Biochemist: Which surface of the target does this nanobody cover?

Structural biologist: A patch of strands and neighbouring loops on a mannose-6-phosphate isomerase type II C-terminal domain-containing protein. All structures and binding effects here are computed, and none has been tested experimentally.

Biochemist: The target sequence is: MTKEVKIEKDLSRPWGGFVKFIENKPCTVKILQIKKGESLSLQSHKLREEFWYVVSGKIRVTIGKSLKSLKKKILKEGQFISVPKNFLHRIEAVENSKILEISIGRFKENDEIRYEDKYGRK

The starting nanobody, numbered sequentially rather than by an antibody scheme, is: EVQLVESGGGVVQPGRSLRLSCAASGFTPVESVDHWVRQAPGKGLEWIGNINKEGITKYNPSLKSLVTISRDDSTNTLYLQMNSLRAEDTAIYYCARITLSPLDVFIWSLSRSWGKGTLVTVSS

Predicted structure:
Amino acid sequence: MTKEVKIEKDLSRPWGGFVKFIENKPCTVKILQIKKGESLSLQSHKLREEFWYVVSGKIRVTIGKSLKSLKKKILKEGQFISVPKNFLHRIEAVENSKILEISIGRFKENDEIRYEDKYGRK
Amino acid sequence: EVQLVESGGGVVQPGRSLRLSCAASGFTPVESVDHWVRQAPGKGLEWIGNINKEGITKYNPSLKSLVTISRDDSTNTLYLQMNSLRAEDTAIYYCARITLSPLDVFIWSLSRSWGKGTLVTVSS
């Protein structure tokens, strides 16, 4: 079942506004620092969904439900992507990049599945 | 990208009214809020109010009786009507747009655009 991801936000505050990624749920938050030209493996996980927010730099994200439906998207500073549970995903750094990663749900080492990469890891 | 350009400033006598315009170019966003802000000489930024995509306005309580914010969606233009102007209303007036734009099913862009400002001088 594919559900549209809802982004909770309030952009009408006198000081500006906010976008809310998570509220009152277990999560793991990381800053990923990825050197230009490096990439993470193509993977999926059953127990977590994620958000990736580009703090700085530029990345290419591969994402899809299956190896046959992968699409590549370019994200730059100020943009973010939702990665649903069980979606295949990979980050490649087009420039030196810092990414805020918010992983919502339970982390388990063996929950990660790595895939044979038809597109190469570069 | 959204570009914002304010206009309608100038020298105006106390007690008069003035309407400022903010022309927005670019994509009509699914989720955005437009703000008016001003900065008087030697002072910090003062929020005047905003209008959301549904036309609902909020105002700085200290200015509520003196200002009205509106938007003409057919021309993508934001307006600030100011009445009973006083010398203390002399300021540079800016419009700003905060947008959360869906770029794809899974991708969003959170951005903020400011205009360059328009000067209003209230002088007897």

How do they meet?

Structural biologist: The binder's CDR3 runs along a target strand, making backbone hydrogen bonds to Gly78, Phe80 and Ser82. CDR1, CDR2 and framework Trp47 meet the target loop spanning Lys9 to Pro14. Each step modifies the parent sequence, meaning the best design so far.

Biochemist: What do Asn50→Ser, Leu100→Ile and Ile107→Trp do to the binder?

Structural biologist: They bring a large predicted loss. In the parent sequence, Asn50 hydrogen-bonds to target Ser12, Leu100 touches target Ile7, Lys9, Val19 and Phe80, and Ile107 meets target Lys73, Leu75 and Ile81. Tryptophan may be too bulky, but the variant cannot be placed reliably, and no replacement is isolated.

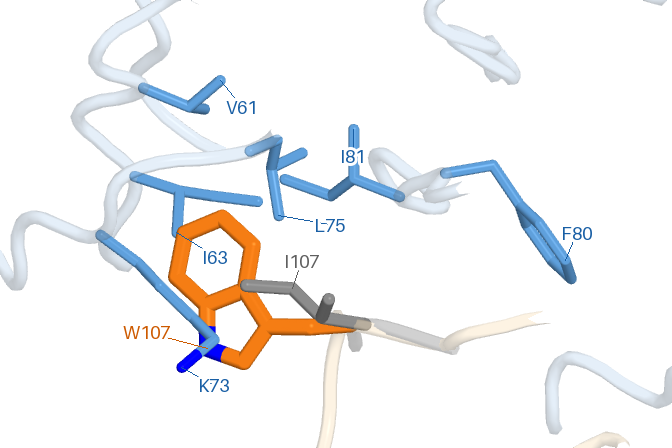
Binder Ile107→Trp, with the old side chain gray, the new one orange, and target residues including Lys73, Leu75 and Ile81 blue. These views use one predicted model apiece and draw its polar contacts as dashes; a bond that most other predictions lack is treated as absent in the text.

Biochemist: And Leu110→Val?

Structural biologist: It underperforms badly in silico. Leu110 touches target Val19 and bonds through its backbone to target Gly78. Valine's placement is uncertain, but its shorter side chain may not reach Val19.

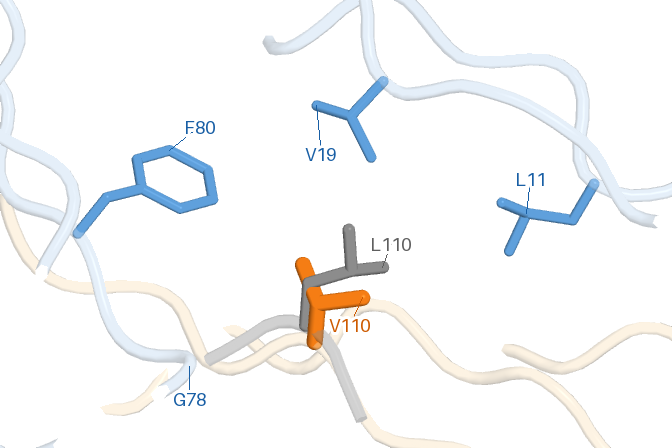
Leu110→Val beside target Leu11, Val19, Gly78 and Phe80.

Biochemist: What about Trp108→Phe with Ser109→Gly?

Structural biologist: The modelled interface deteriorates sharply, leaving no dependable pose. Trp108 spans target Val5, Ile7, Phe80 and Ser82, while Ser109 touches target Gln79. A smaller ring could cover less of that largely hydrophobic patch, and glycine could loosen the backbone.

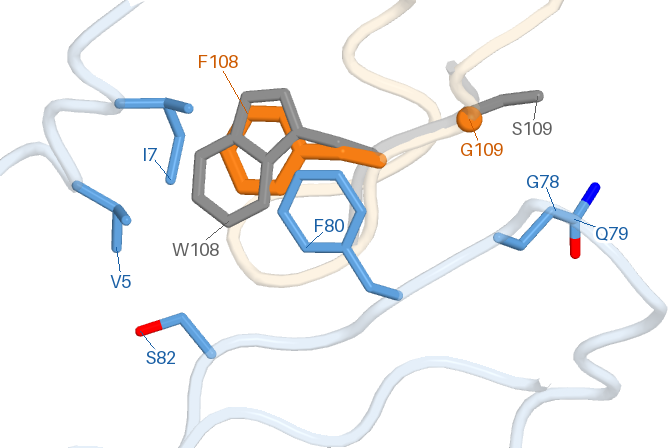
Trp108→Phe and Ser109→Gly near target Val5, Ile7, Gln79 and Phe80.

Biochemist: How do Ser109→Pro and Leu110→Met fare?

Structural biologist: They are expected to hurt greatly. Whether contacts with target Val19, Gly78 and Gln79 survive is unclear. Proline might distort the backbone pairing, or methionine might fit Val19 less well.

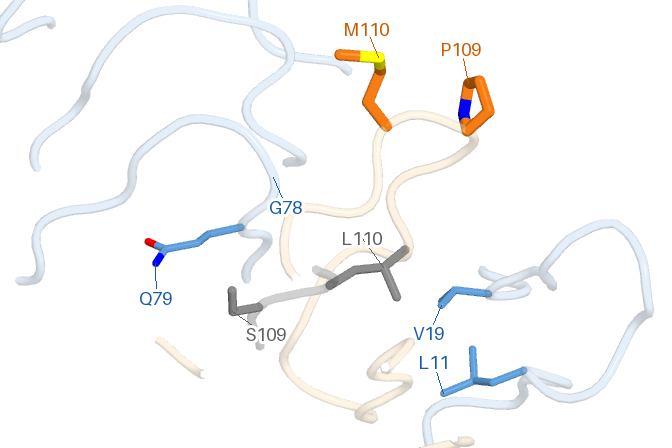
Ser109→Pro and Leu110→Met laid onto the earlier design's pose, near target Val19, Gly78 and Gln79.

Biochemist: The next step combines Val33→Thr, Ile98→Tyr and Leu103→Asn.

Structural biologist: The predicted loss is large. Val33 originally meets target Leu11 and Ser12, Ile98 meets target Leu11 and Gly16, and Leu103 meets target Gln79. Added polarity or bulk may spoil this packing, though the new geometry is unresolved.

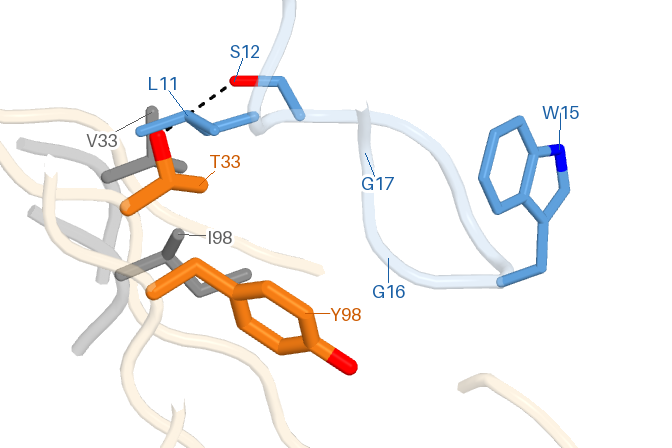
Ile98→Tyr and Val33→Thr near target Leu11, Ser12 and Gly16.

Biochemist: And Ile98→Asp alone?

Structural biologist: That underperforms in silico. The models settle on no clear arrangement, but burying a charge against target Leu11 and Gly16 would plausibly be costly.

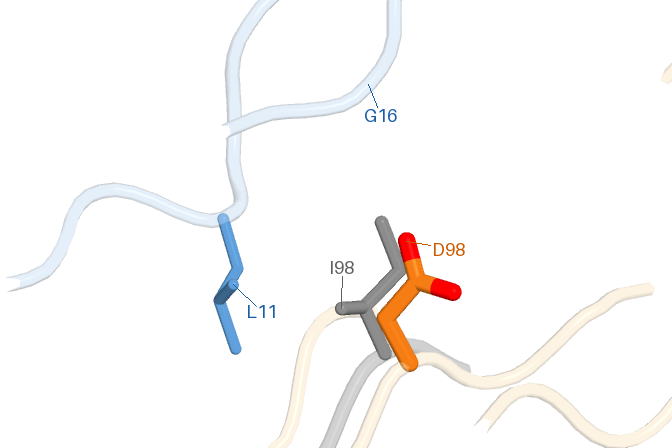
Ile98→Asp beside target Leu11 and Gly16.

Biochemist: What about Ile98→Leu?

Structural biologist: It gives a predicted gain and enters the parent sequence. Leucine touches target Leu11 and Gly16 just as isoleucine does, so the contacts don't explain the difference. Its branching may simply fit better.

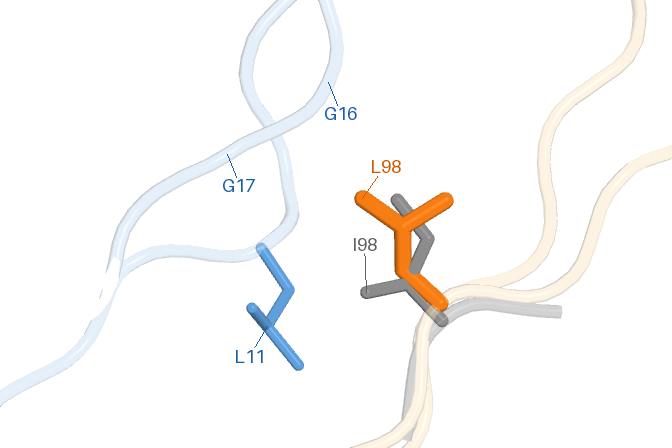
Ile98→Leu beside target Leu11, Gly16 and Gly17.

Biochemist: What follows from Phe106→Asn with Ile107→Val?

Structural biologist: The modelled interface improves, and both are kept. Asn106 gives up phenylalanine's contacts with target Ile63, Ile81, Pro84 and Phe87, but rests against target Ser82 and retains their backbone bond. Val107 keeps target Leu75 and Ile81 while releasing target Lys73, which now hydrogen-bonds to the backbone of binder Val105. Smaller side chains may make room for that bond, though neither replacement can be credited alone.

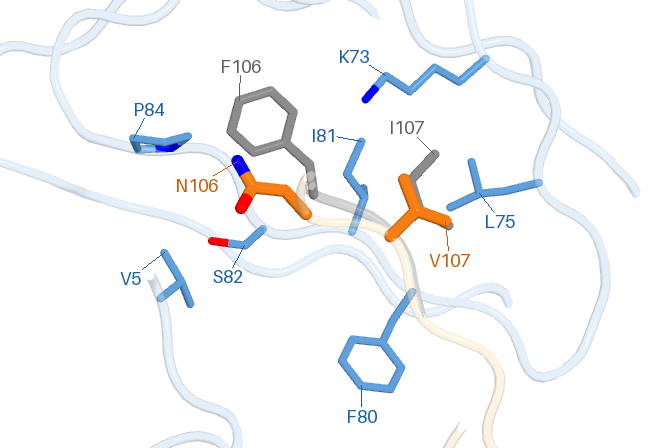
Phe106→Asn and Ile107→Val near target Lys73, Leu75, Ile81 and Ser82.

Biochemist: Next come Asn106→Tyr, Trp108→Tyr and Ser109→Thr.

Structural biologist: Together they underperform severely in silico, with no trustworthy placement. The parent's Asn106 lies against target Ser82, and its Ser109 only grazes target Gly78 and Gln79. Losing tryptophan's broad coverage around target Phe80 is one possible cause among the three.

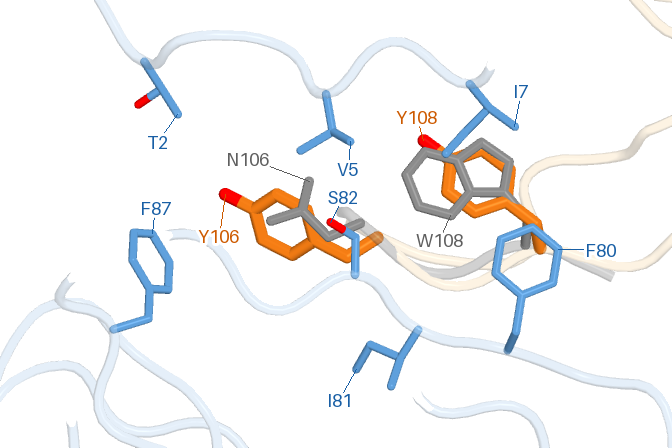
Trp108→Tyr and Asn106→Tyr near target Val5, Ile7, Phe80 and Ser82.

Biochemist: And Leu98→Arg with Leu103→Phe?

Structural biologist: That pair is expected to hurt substantially. The leucines contact target Gly16 and Gln79, respectively, and their successors cannot be located with confidence. Arginine may, like aspartate, bring charge where it is poorly accommodated, though phenylalanine could contribute.

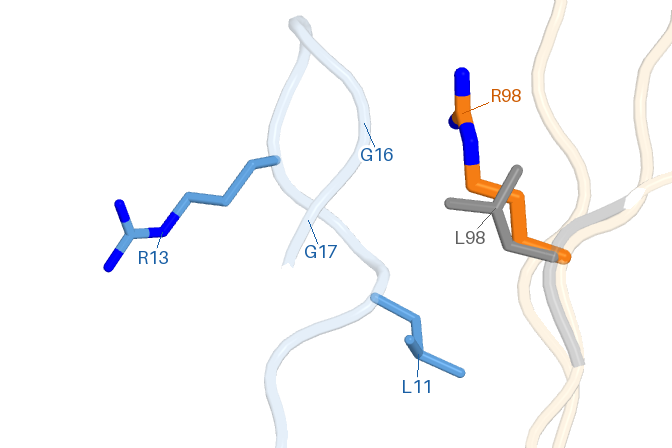
Leu98→Arg near target Leu11, Arg13 and Gly16.

Biochemist: How about Asp104→Glu, Val105→Tyr and Asn106→Asp?

Structural biologist: A large predicted loss follows. Glu104 preserves the salt bridge to target Lys73, and Asp106 adds another while keeping the backbone bond to target Ser82. Tyr105 touches target Thr2 but lacks valine's backbone bond to Lys73. Losing that bond, or crowding two acids together, might outweigh the added bridge.

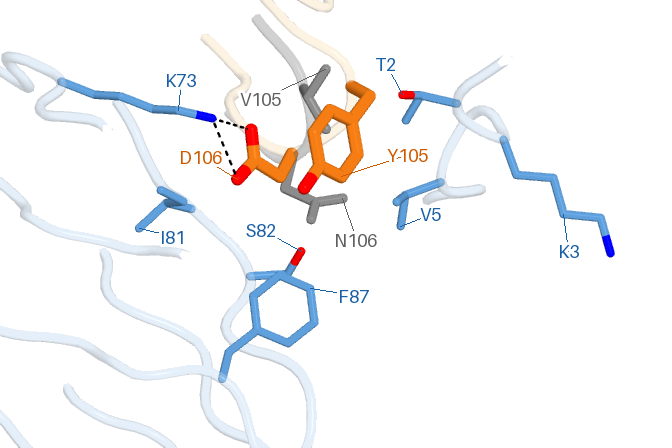
Asn106→Asp and Val105→Tyr near target Thr2, Lys73 and Ser82.

Biochemist: What does Glu31→Asp do?

Structural biologist: The prediction is essentially unchanged, so Glu31 stays. Either acid forms a salt bridge with target Lys9, whose flexibility probably accommodates both lengths.

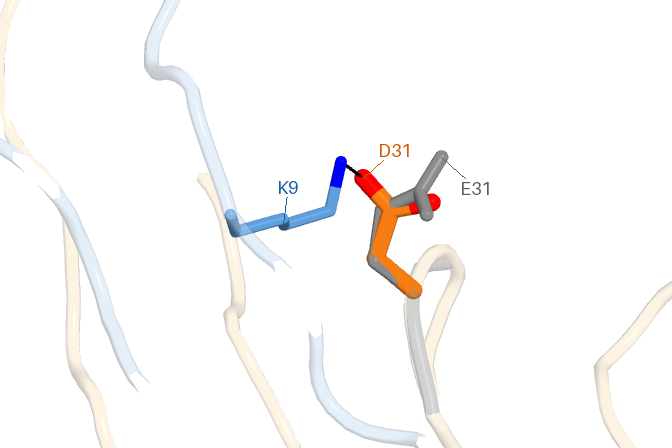
Glu31→Asp beside target Lys9.

Biochemist: And Lys53→Arg, Thr99→Ser and Asn106→Leu?

Structural biologist: This step comes out about level in silico and isn't kept. Position 53 has no persistent target contact either way, and 99 still just brushes target Leu11. Leu106 gains packing against target Ile63, Ile81, Pro84 and Phe87, while binder Val105 loses its bond to target Lys73. Those effects may cancel.

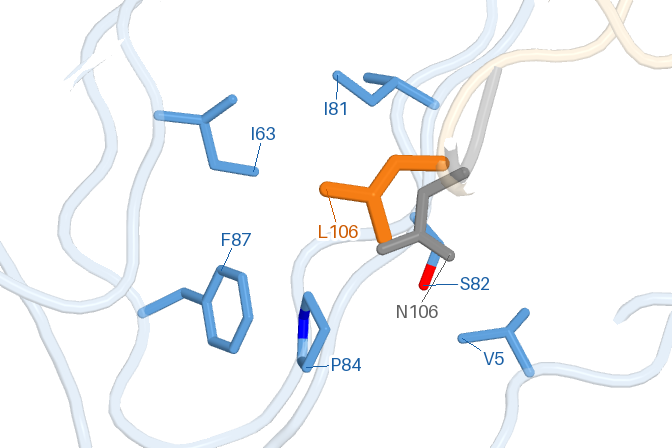
Asn106→Leu near target Ile63, Ile81, Pro84 and Phe87.

Biochemist: What happens with Leu98→Ile?

Structural biologist: The reversal is expected to hurt. Isoleucine touches target Leu11 and Gly16, whereas leucine in this parent touches only Gly16, so contacts again offer no explanation. The preference for leucine does hold in both backgrounds.

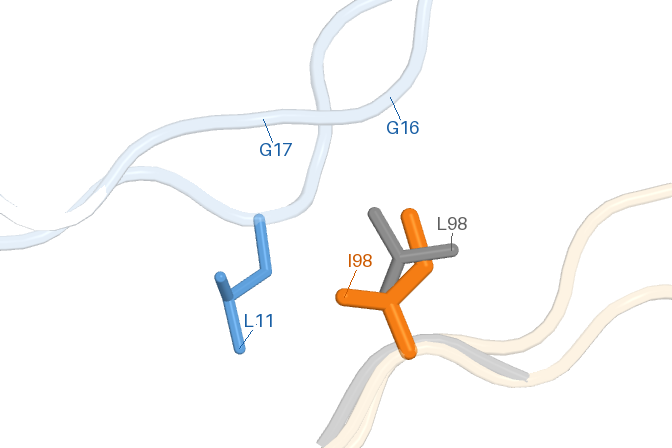
Leu98→Ile beside target Leu11, Gly16 and Gly17.

Biochemist: What of Glu31→Tyr, Val33→Trp and His35→Tyr?

Structural biologist: The modelled interface deteriorates greatly, and the pose becomes uncertain. This step removes the acid that pairs with target Lys9 and the histidine that bonds to target Leu11's backbone. The large rings may also crowd target Leu11 and Ser12, where binder Val33 normally sits.

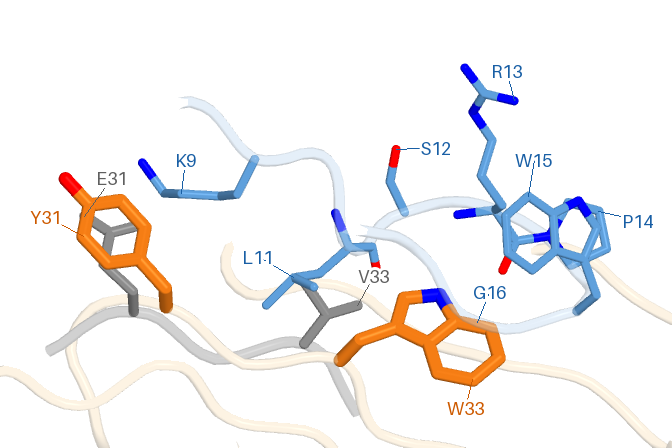
Val33→Trp and Glu31→Tyr near target Lys9, Leu11 and Ser12.

Biochemist: And Pro29→Ser, Ser109→Thr and Arg112→Trp?

Structural biologist: This combination outperforms the parent sequence in silico, and all three carry forward. Where serine made only glancing contact, Thr109 hydrogen-bonds to target Gly78's backbone and lies against target Gln79. Trp112 reaches target Gly16, whereas arginine had no lasting contact; position 29 has none before or after. Meanwhile, binder His35 loses its packing against target Ser12, and binder Leu110 its backbone bond to Gly78. The new contacts may more than compensate, but their contributions aren't separated.

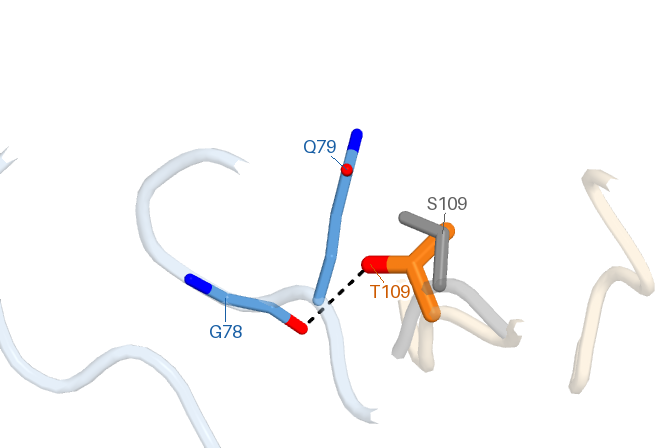
Ser109→Thr beside target Gly78 and Gln79.

Biochemist: What about Asn106→Tyr alone?

Structural biologist: It produces a predicted loss, so asparagine stays. Tyrosine keeps the backbone bond to target Ser82 and reaches target Val5 and Phe87. However, binder Val105 loses its bond to target Lys73, and binder Thr109 its packing against target Gln79, suggesting that the ring shifts the loop.

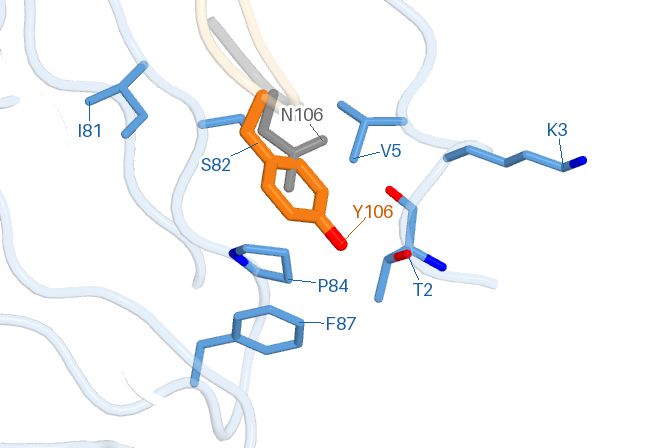
Asn106→Tyr near target Val5, Ser82 and Phe87.

Biochemist: Which design comes out best overall?

Structural biologist: The one carrying Pro29→Ser, Ile98→Leu, Phe106→Asn, Ile107→Val, Ser109→Thr and Arg112→Trp. It far outperforms the start in silico, with a confidently modelled interface.

Its sequence is: EVQLVESGGGVVQPGRSLRLSCAASGFTSVESVDHWVRQAPGKGLEWIGNINKEGITKYNPSLKSLVTISRDDSTNTLYLQMNSLRAEDTAIYYCARLTLSPLDVNVWTLSWSWGKGTLVTVSS

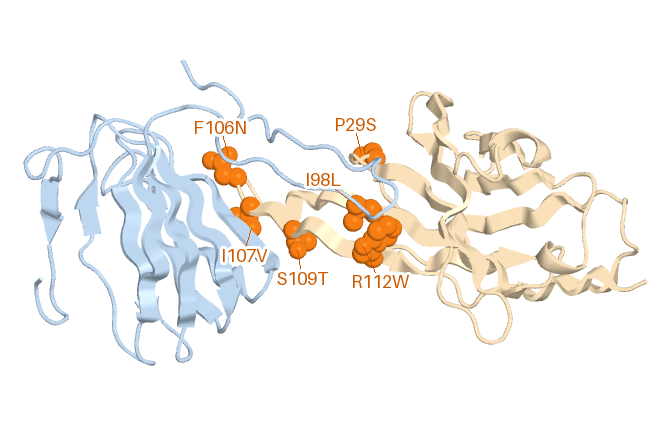
The whole final complex, with the target pale blue, the binder pale orange, and side chains that differ from the start as orange spheres.

Biochemist: So what does this target want from a binder?

Structural biologist: The predictions favor a CDR3 that pairs its backbone with target Phe80 and Ser82 and covers the surrounding hydrophobic surface. That means tryptophan at binder position 108, leucines at 100 and 110, and a compact aliphatic residue at 107. Leucine is preferred at 98, facing target Leu11 and Gly16.

Around that core, the favored design engages target Lys73 through binder Asp104 and the Val105 backbone, with a modest side chain such as asparagine at 106. Binder Thr109 and Trp112 extend the contact, although their support comes from a combined step. Either acid serves at 31.

The predictions argue against aspartate or isoleucine at 98, valine at 110 and tyrosine at 106. Less certainly, since the replacements come in groups, they disfavor smaller rings at 108, glycine or proline at 109, and bulky aromatics across CDR1.